Side-chain swaps in a nanobody designed against bacterial thioredoxin

The target was bacterial thioredoxin: MSANVTDVTDATFDTQVLKSDVPVLVDFWAEWCGPCKALAPHVHAVADEHAGKLKVVKLDIQTNQRSAMGNRVSSIPTLIVFKGGREVARQTGAAGGLQAIRRLVSSHV

The starting nanobody, numbered sequentially rather than by an antibody scheme, was: EVQLVESGGGLVQTGDSLRLSCAASGSVSIIDVSAWFRQAPGKQRELVARVNKYGGTKYADFAKVRFTISRDTAKQTVYLQMSSLRPEDTAVYYCAVMQGLTFYWGQGTQVTVSS

All structures and changes in binding described here were computed predictions, and none was measured.

Design 1 made the swaps V33->I in CDR1 and G56->R in CDR2, where neither original residue had steady contact with the target. Predicted binding stayed about the same. I33 reached the target's W32, apparently to little effect, while R56 found no lasting partner. The starting design remained the parent.

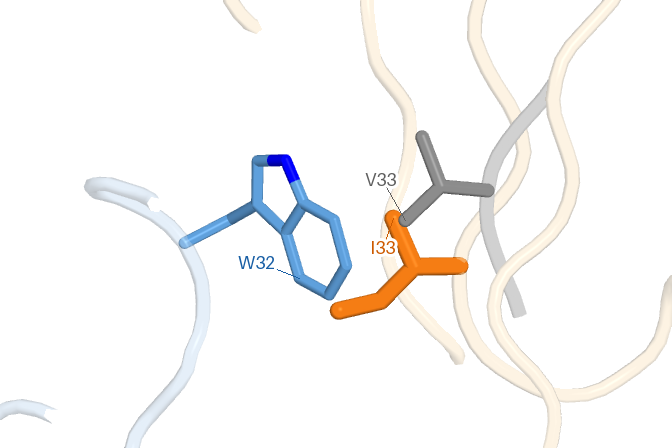
V33->I beside target W32, with the old side chain in gray, the new one in orange and target residues in blue. The close-ups each come from a single predicted structure, whose polar contacts are dashed; the text counts only contacts that most of the models share.

Design 2 combined R50->M in CDR2 with M98->R in CDR3, replacing residues that both lay against target W32. With these swaps in place, predicted binding was weaker than for the parent, which was kept. No reliable pose emerged, though disturbing the packing around that large aromatic ring was a plausible cause.

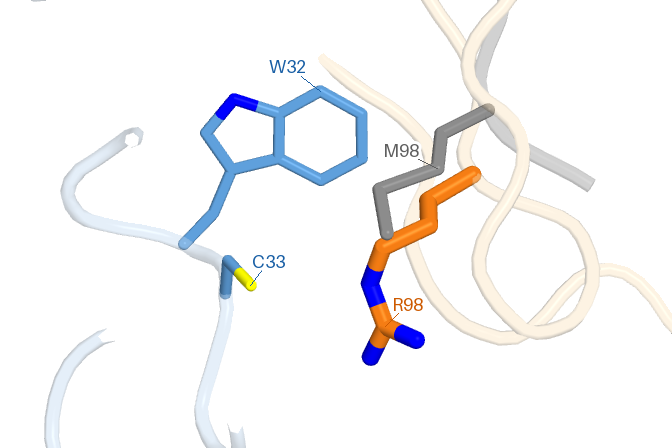
M98->R with target W32 and C33.

Design 3 introduced M98->Y and F103->L in CDR3. M98 had rested on target W32, while F103 had touched W32 and I61 and formed a backbone hydrogen bond with S74. The variant's predicted affinity rose above the parent's. Y98 stayed on W32 and also packed against and hydrogen-bonded to target Q62, while L103 left W32 but held I61 and S74. Tyrosine's ring and hydroxyl may have suited this partly polar patch, although the swaps were not tested separately. This design became the parent.

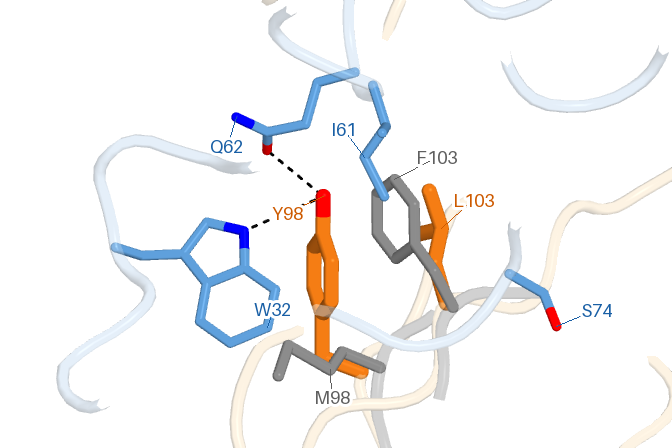
M98->Y and F103->L with target W32, I61, Q62 and S74.

Design 4 carried V33->M and L101->E. V33 had no steady contact, whereas L101, in CDR3, lay against target W32, P35 and I76 and bonded to the I76 backbone through its own. Predicted binding went up. E101 retained P35 and the backbone bond, M33 and L103 now packed on target W32, and the binder's G100 gained a backbone hydrogen bond to it. Fuller enclosure of the tryptophan may have explained the gain, and both swaps were carried forward.

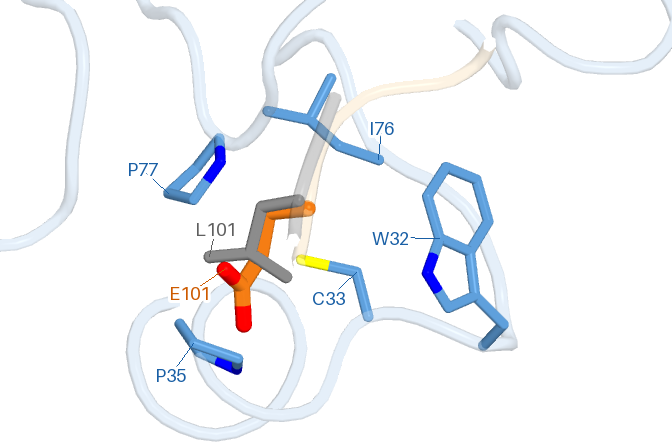
L101->E with target W32, C33, P35, I76 and P77.

Design 5 paired E101->R with L103->F. E101 had touched target P35 and L103 had touched W32, I61 and Q62, with backbone bonds to I76 and S74, respectively. Modelled binding was far weaker than for the parent. The backbone bonds survived, but R101 lost P35, F103 lost Q62, and the hydrogen bonds from the binder's Y98 and G100 disappeared. The charge reversal or the bulkier ring may have unsettled CDR3. Design 4 remained the parent.

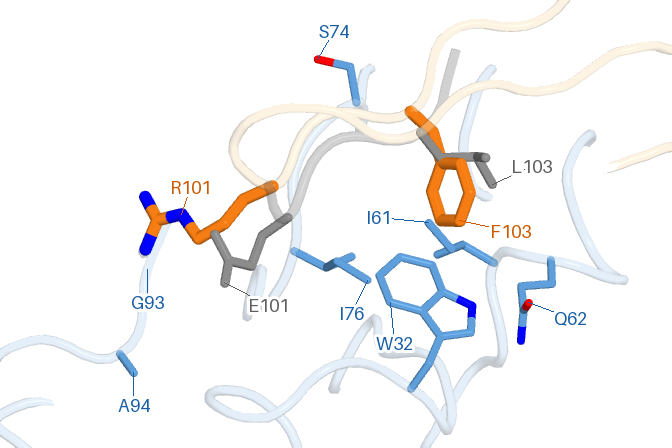
E101->R and L103->F with target W32, I61, Q62, S74, I76, G93 and A94.

Design 6 altered the same residues, on target P35 and in the W32, I61 and Q62 patch, with E101->L and L103->R. Its expected affinity sank far below the parent's, and no dependable pose was found. Leucine had been accommodated at 101 earlier, so a charge forced against W32 and I61 seemed the likelier problem.

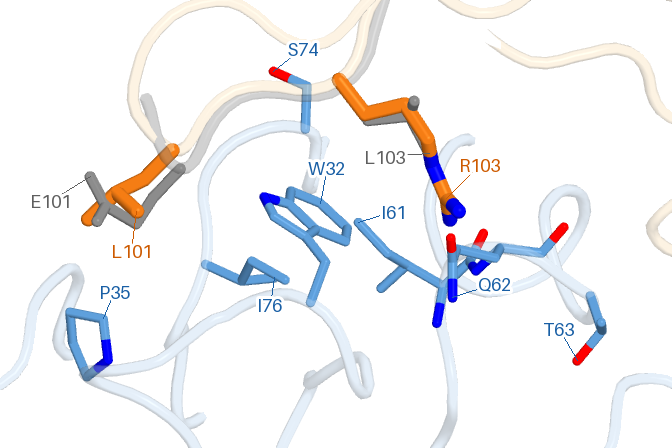
E101->L and L103->R, laid onto the parent's pose, with target W32, P35, I61, Q62, T63, S74 and I76.

Design 7 combined R50->Q, at a residue that only grazed target Q62, with L103->D, at the leucine against W32 and I61. Predicted binding went down sharply, and the placement of the binder was uncertain. Aspartate is costly to bury against nonpolar groups, although losing the arginine could also have mattered.

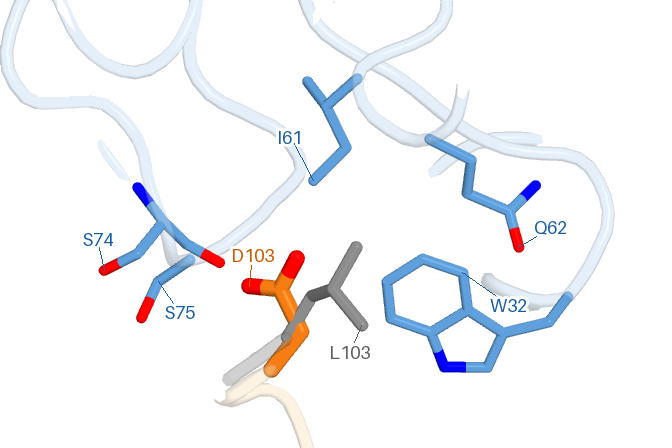
L103->D, laid onto the parent's pose, with target W32, I61, Q62, S74 and S75.

Design 8 made T102->L and L103->M in CDR3. T102 had rested on target S74 and hydrogen-bonded to S75, next to L103 on W32 and I61. With these swaps, binding was predicted to be much weaker than for the parent, with no trustworthy pose. Both new residues were hydrophobic, so the missing threonine hydroxyl or a poorer fit of shape may have been responsible.

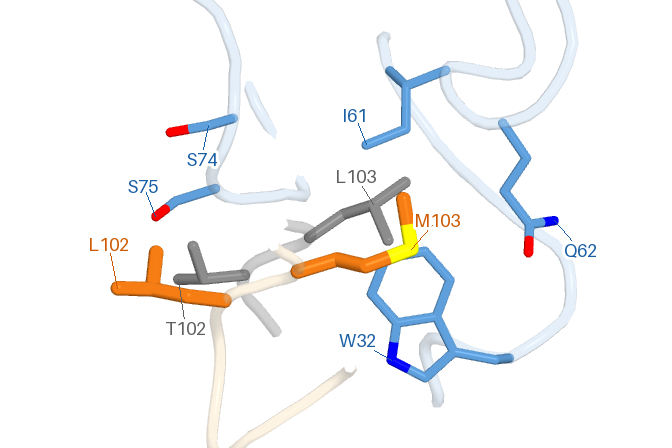
T102->L and L103->M, laid onto the parent's pose, with target W32, I61, Q62, S74 and S75.

Design 9 introduced Y98->I and G100->P in CDR3. Y98 had touched target W32 and hydrogen-bonded to Q62, and the G100 backbone had bonded to W32. Computed affinity fell far below the parent's. The binder adopted a different pose, with I98 on target P35 and P100 only brushing it. Isoleucine lacks a hydroxyl, and proline stiffens the backbone and has no amide hydrogen, so either could have undone the earlier arrangement.

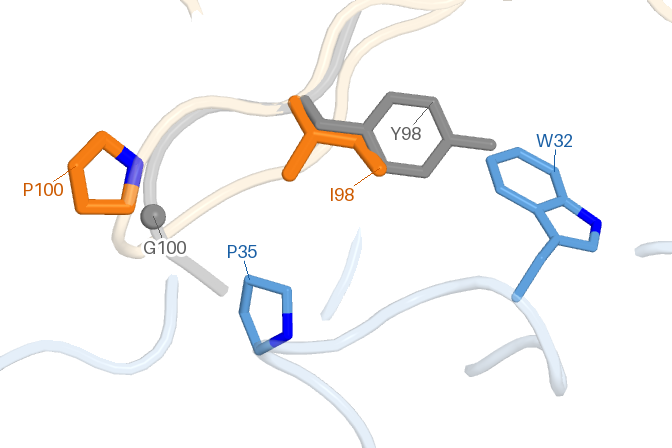
Y98->I and G100->P with target W32 and P35, the parent laid onto the new pose.

Design 10 paired Y54->D, at a CDR2 residue without steady contact, with L103->V, at the leucine touching target W32, I61 and Q62. Predicted binding dropped steeply, and no pose could be assigned with confidence. Valine may have been too short to fill the leucine's place.

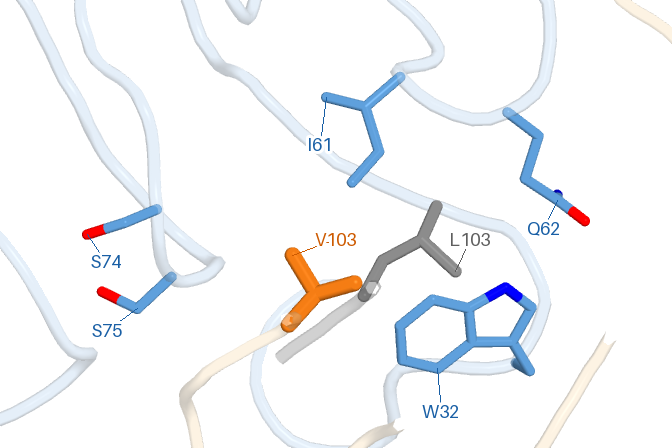
L103->V with target W32, I61, Q62, S74 and S75.

Design 11 carried M33->Q and T102->I, replacing the methionine on target W32 and the threonine on S74 and S75. Expected binding was far weaker than for the parent. Q33 still met W32, and I102 touched S75 without a hydrogen bond. The binder's R50 gained target W32 and its Y98 gained I76, but the Y98 and G100 hydrogen bonds were lost. The new packing apparently did not make up for the lost polar contacts.

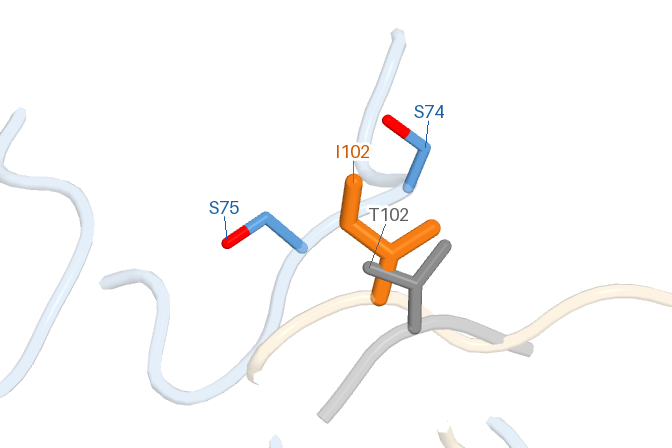
T102->I with target S74 and S75.

Design 12 made Y98->P and L103->Y, at residues that both touched target W32 and Q62. The variant's predicted affinity sank well below the parent's, leaving no credible pose. Proline removed the aromatic ring at 98, and tyrosine may have crowded the site at 103.

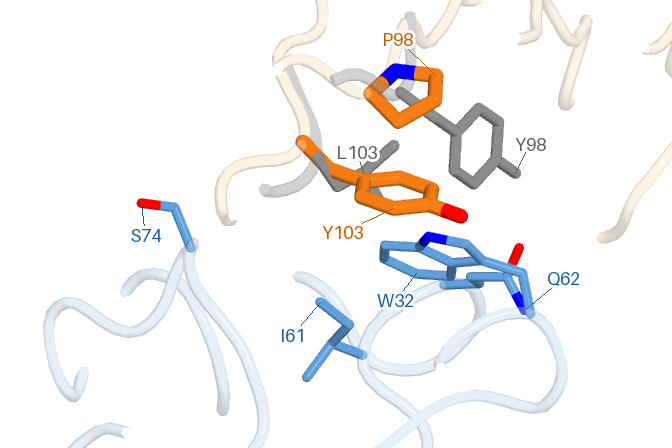
Y98->P and L103->Y, laid onto the parent's pose, with target W32, I61, Q62 and S74.

Design 13 combined Y98->F and T102->S, at residues hydrogen-bonded to target Q62 and S75, respectively. Modelled binding went down greatly, and the pose was unresolved. The swaps removed only a hydroxyl from 98 and a methyl from 102, suggesting that at least one of these small groups mattered.

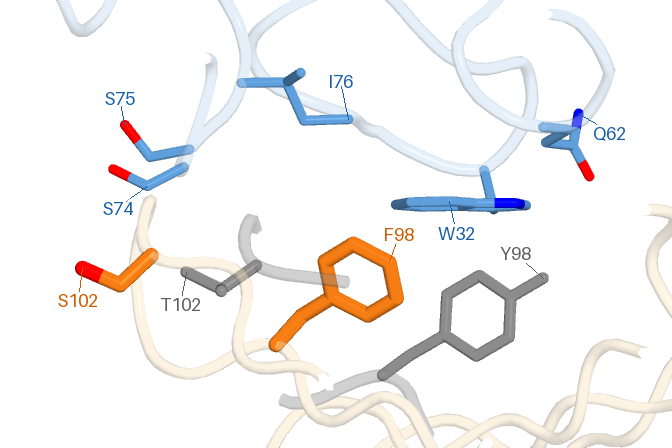
Y98->F and T102->S with target W32, Q62, S74, S75 and I76.

Design 14 replaced the same residues, on target W32 and Q62 and on S74 and S75, through Y98->K and T102->V. Predicted binding was much weaker than for the parent, and no firm pose appeared. Lysine offered no ring to W32, while valine kept threonine's shape without its hydroxyl, and either loss could have contributed.

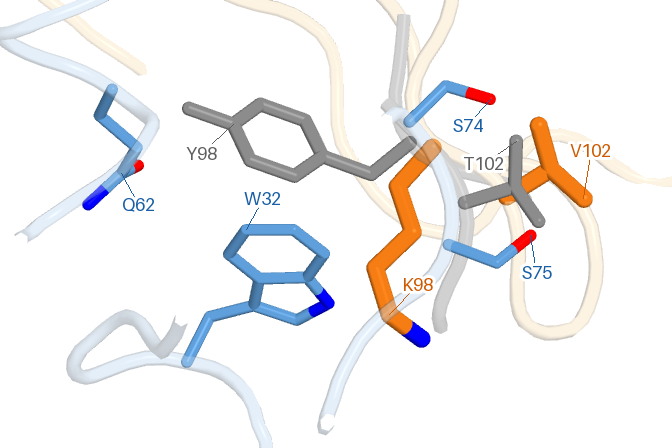
Y98->K and T102->V, laid onto the parent's pose, with target W32, Q62, S74 and S75.

Design 15 introduced E101->N and T102->L, where the old residues had touched target P35 and I76, and S74 and S75, respectively. Expected affinity fell far below the parent's, without a reliable pose. Leucine could not reproduce the side-chain bond to S75, though the effect of the asparagine could not be separated. Design 4 was still the parent.

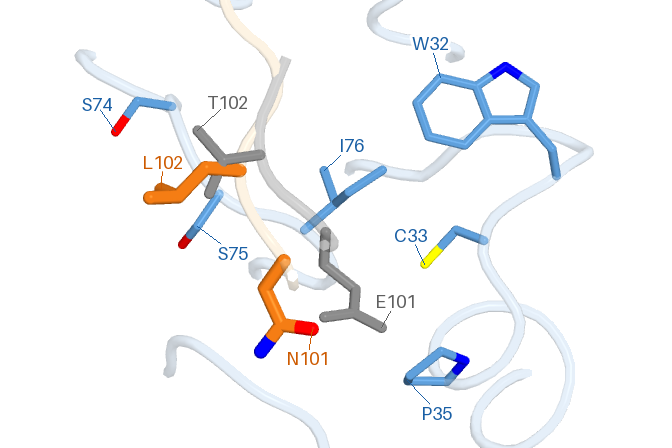
E101->N and T102->L with target W32, C33, P35, S74, S75 and I76.

Design 16 made I30->V in CDR1 and Y54->D in CDR2, neither residue having steady target contact. Predicted binding went up substantially. The new residues had no steady contact either, but the pose shifted. In the binder's framework, F37 moved from target Q62 to Q65, Q44 moved from T63 to R66, R45 gained M69, and Q39 lost its hydrogen bond to Q65. The contacts did not explain how the swaps caused this shift. The presence of D54 here did suggest that L103->V had been the liability in design 10.

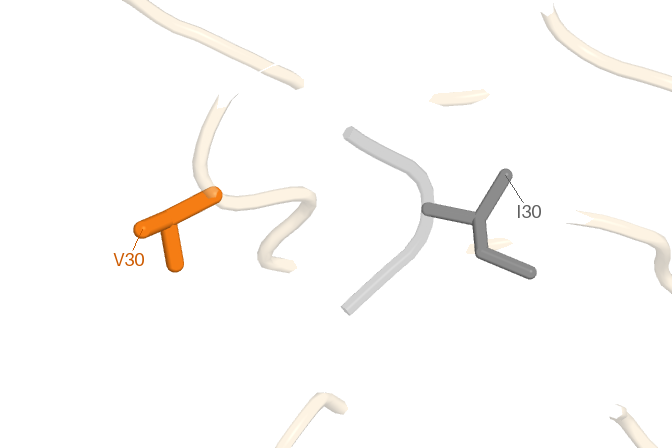
I30->V, with the parent laid onto the new pose and no target residue close enough to be drawn.

Design 16 was the best overall, with a confidently modelled interface and predicted binding far above that of the start. It carried I30->V, V33->M, Y54->D, M98->Y, L101->E and F103->L: EVQLVESGGGLVQTGDSLRLSCAASGSVSVIDMSAWFRQAPGKQRELVARVNKDGGTKYADFAKVRFTISRDTAKQTVYLQMSSLRPEDTAVYYCAVYQGETLYWGQGTQVTVSS

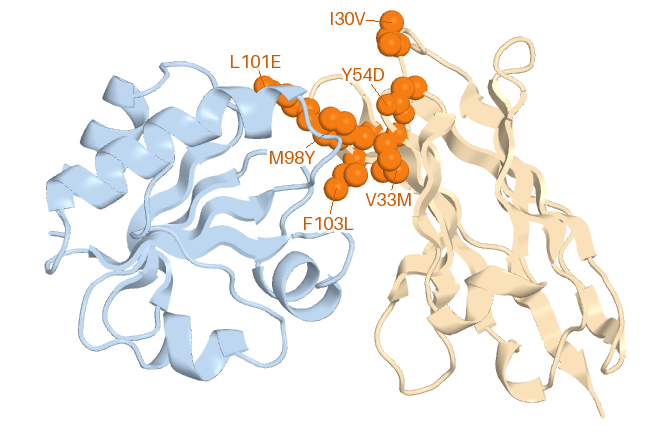
The final complex, with the target in pale blue, the binder in pale orange and the side chains changed from the start as orange spheres.

The predictions favored a binder that enclosed target W32, finally with M33, N52, Y98 and L103, and whose CDR3 paired with the target backbone, E101 with I76 and L103 with S74. Tyrosine was preferred at binder position 98, where it ended up also touching target C33 and I76 and hydrogen-bonding to the I76 backbone. The best designs had glutamate at 101, against target P35, and a medium-sized nonpolar leucine at 103. The binder's R50 supplied a salt bridge to target E31 and a hydrogen bond to Q62, while framework residues F37, Q44, R45, L47 and W105 covered target Q62, Q65, R66 and M69.

The predictions disfavored charged, shorter or aromatic replacements for L103, loss of tyrosine at 98, proline at 100 and every tested replacement of T102, although all of these were made in pairs. They favored preserving this CDR3 once it was established, while exploring nearby loop positions that did not touch the target.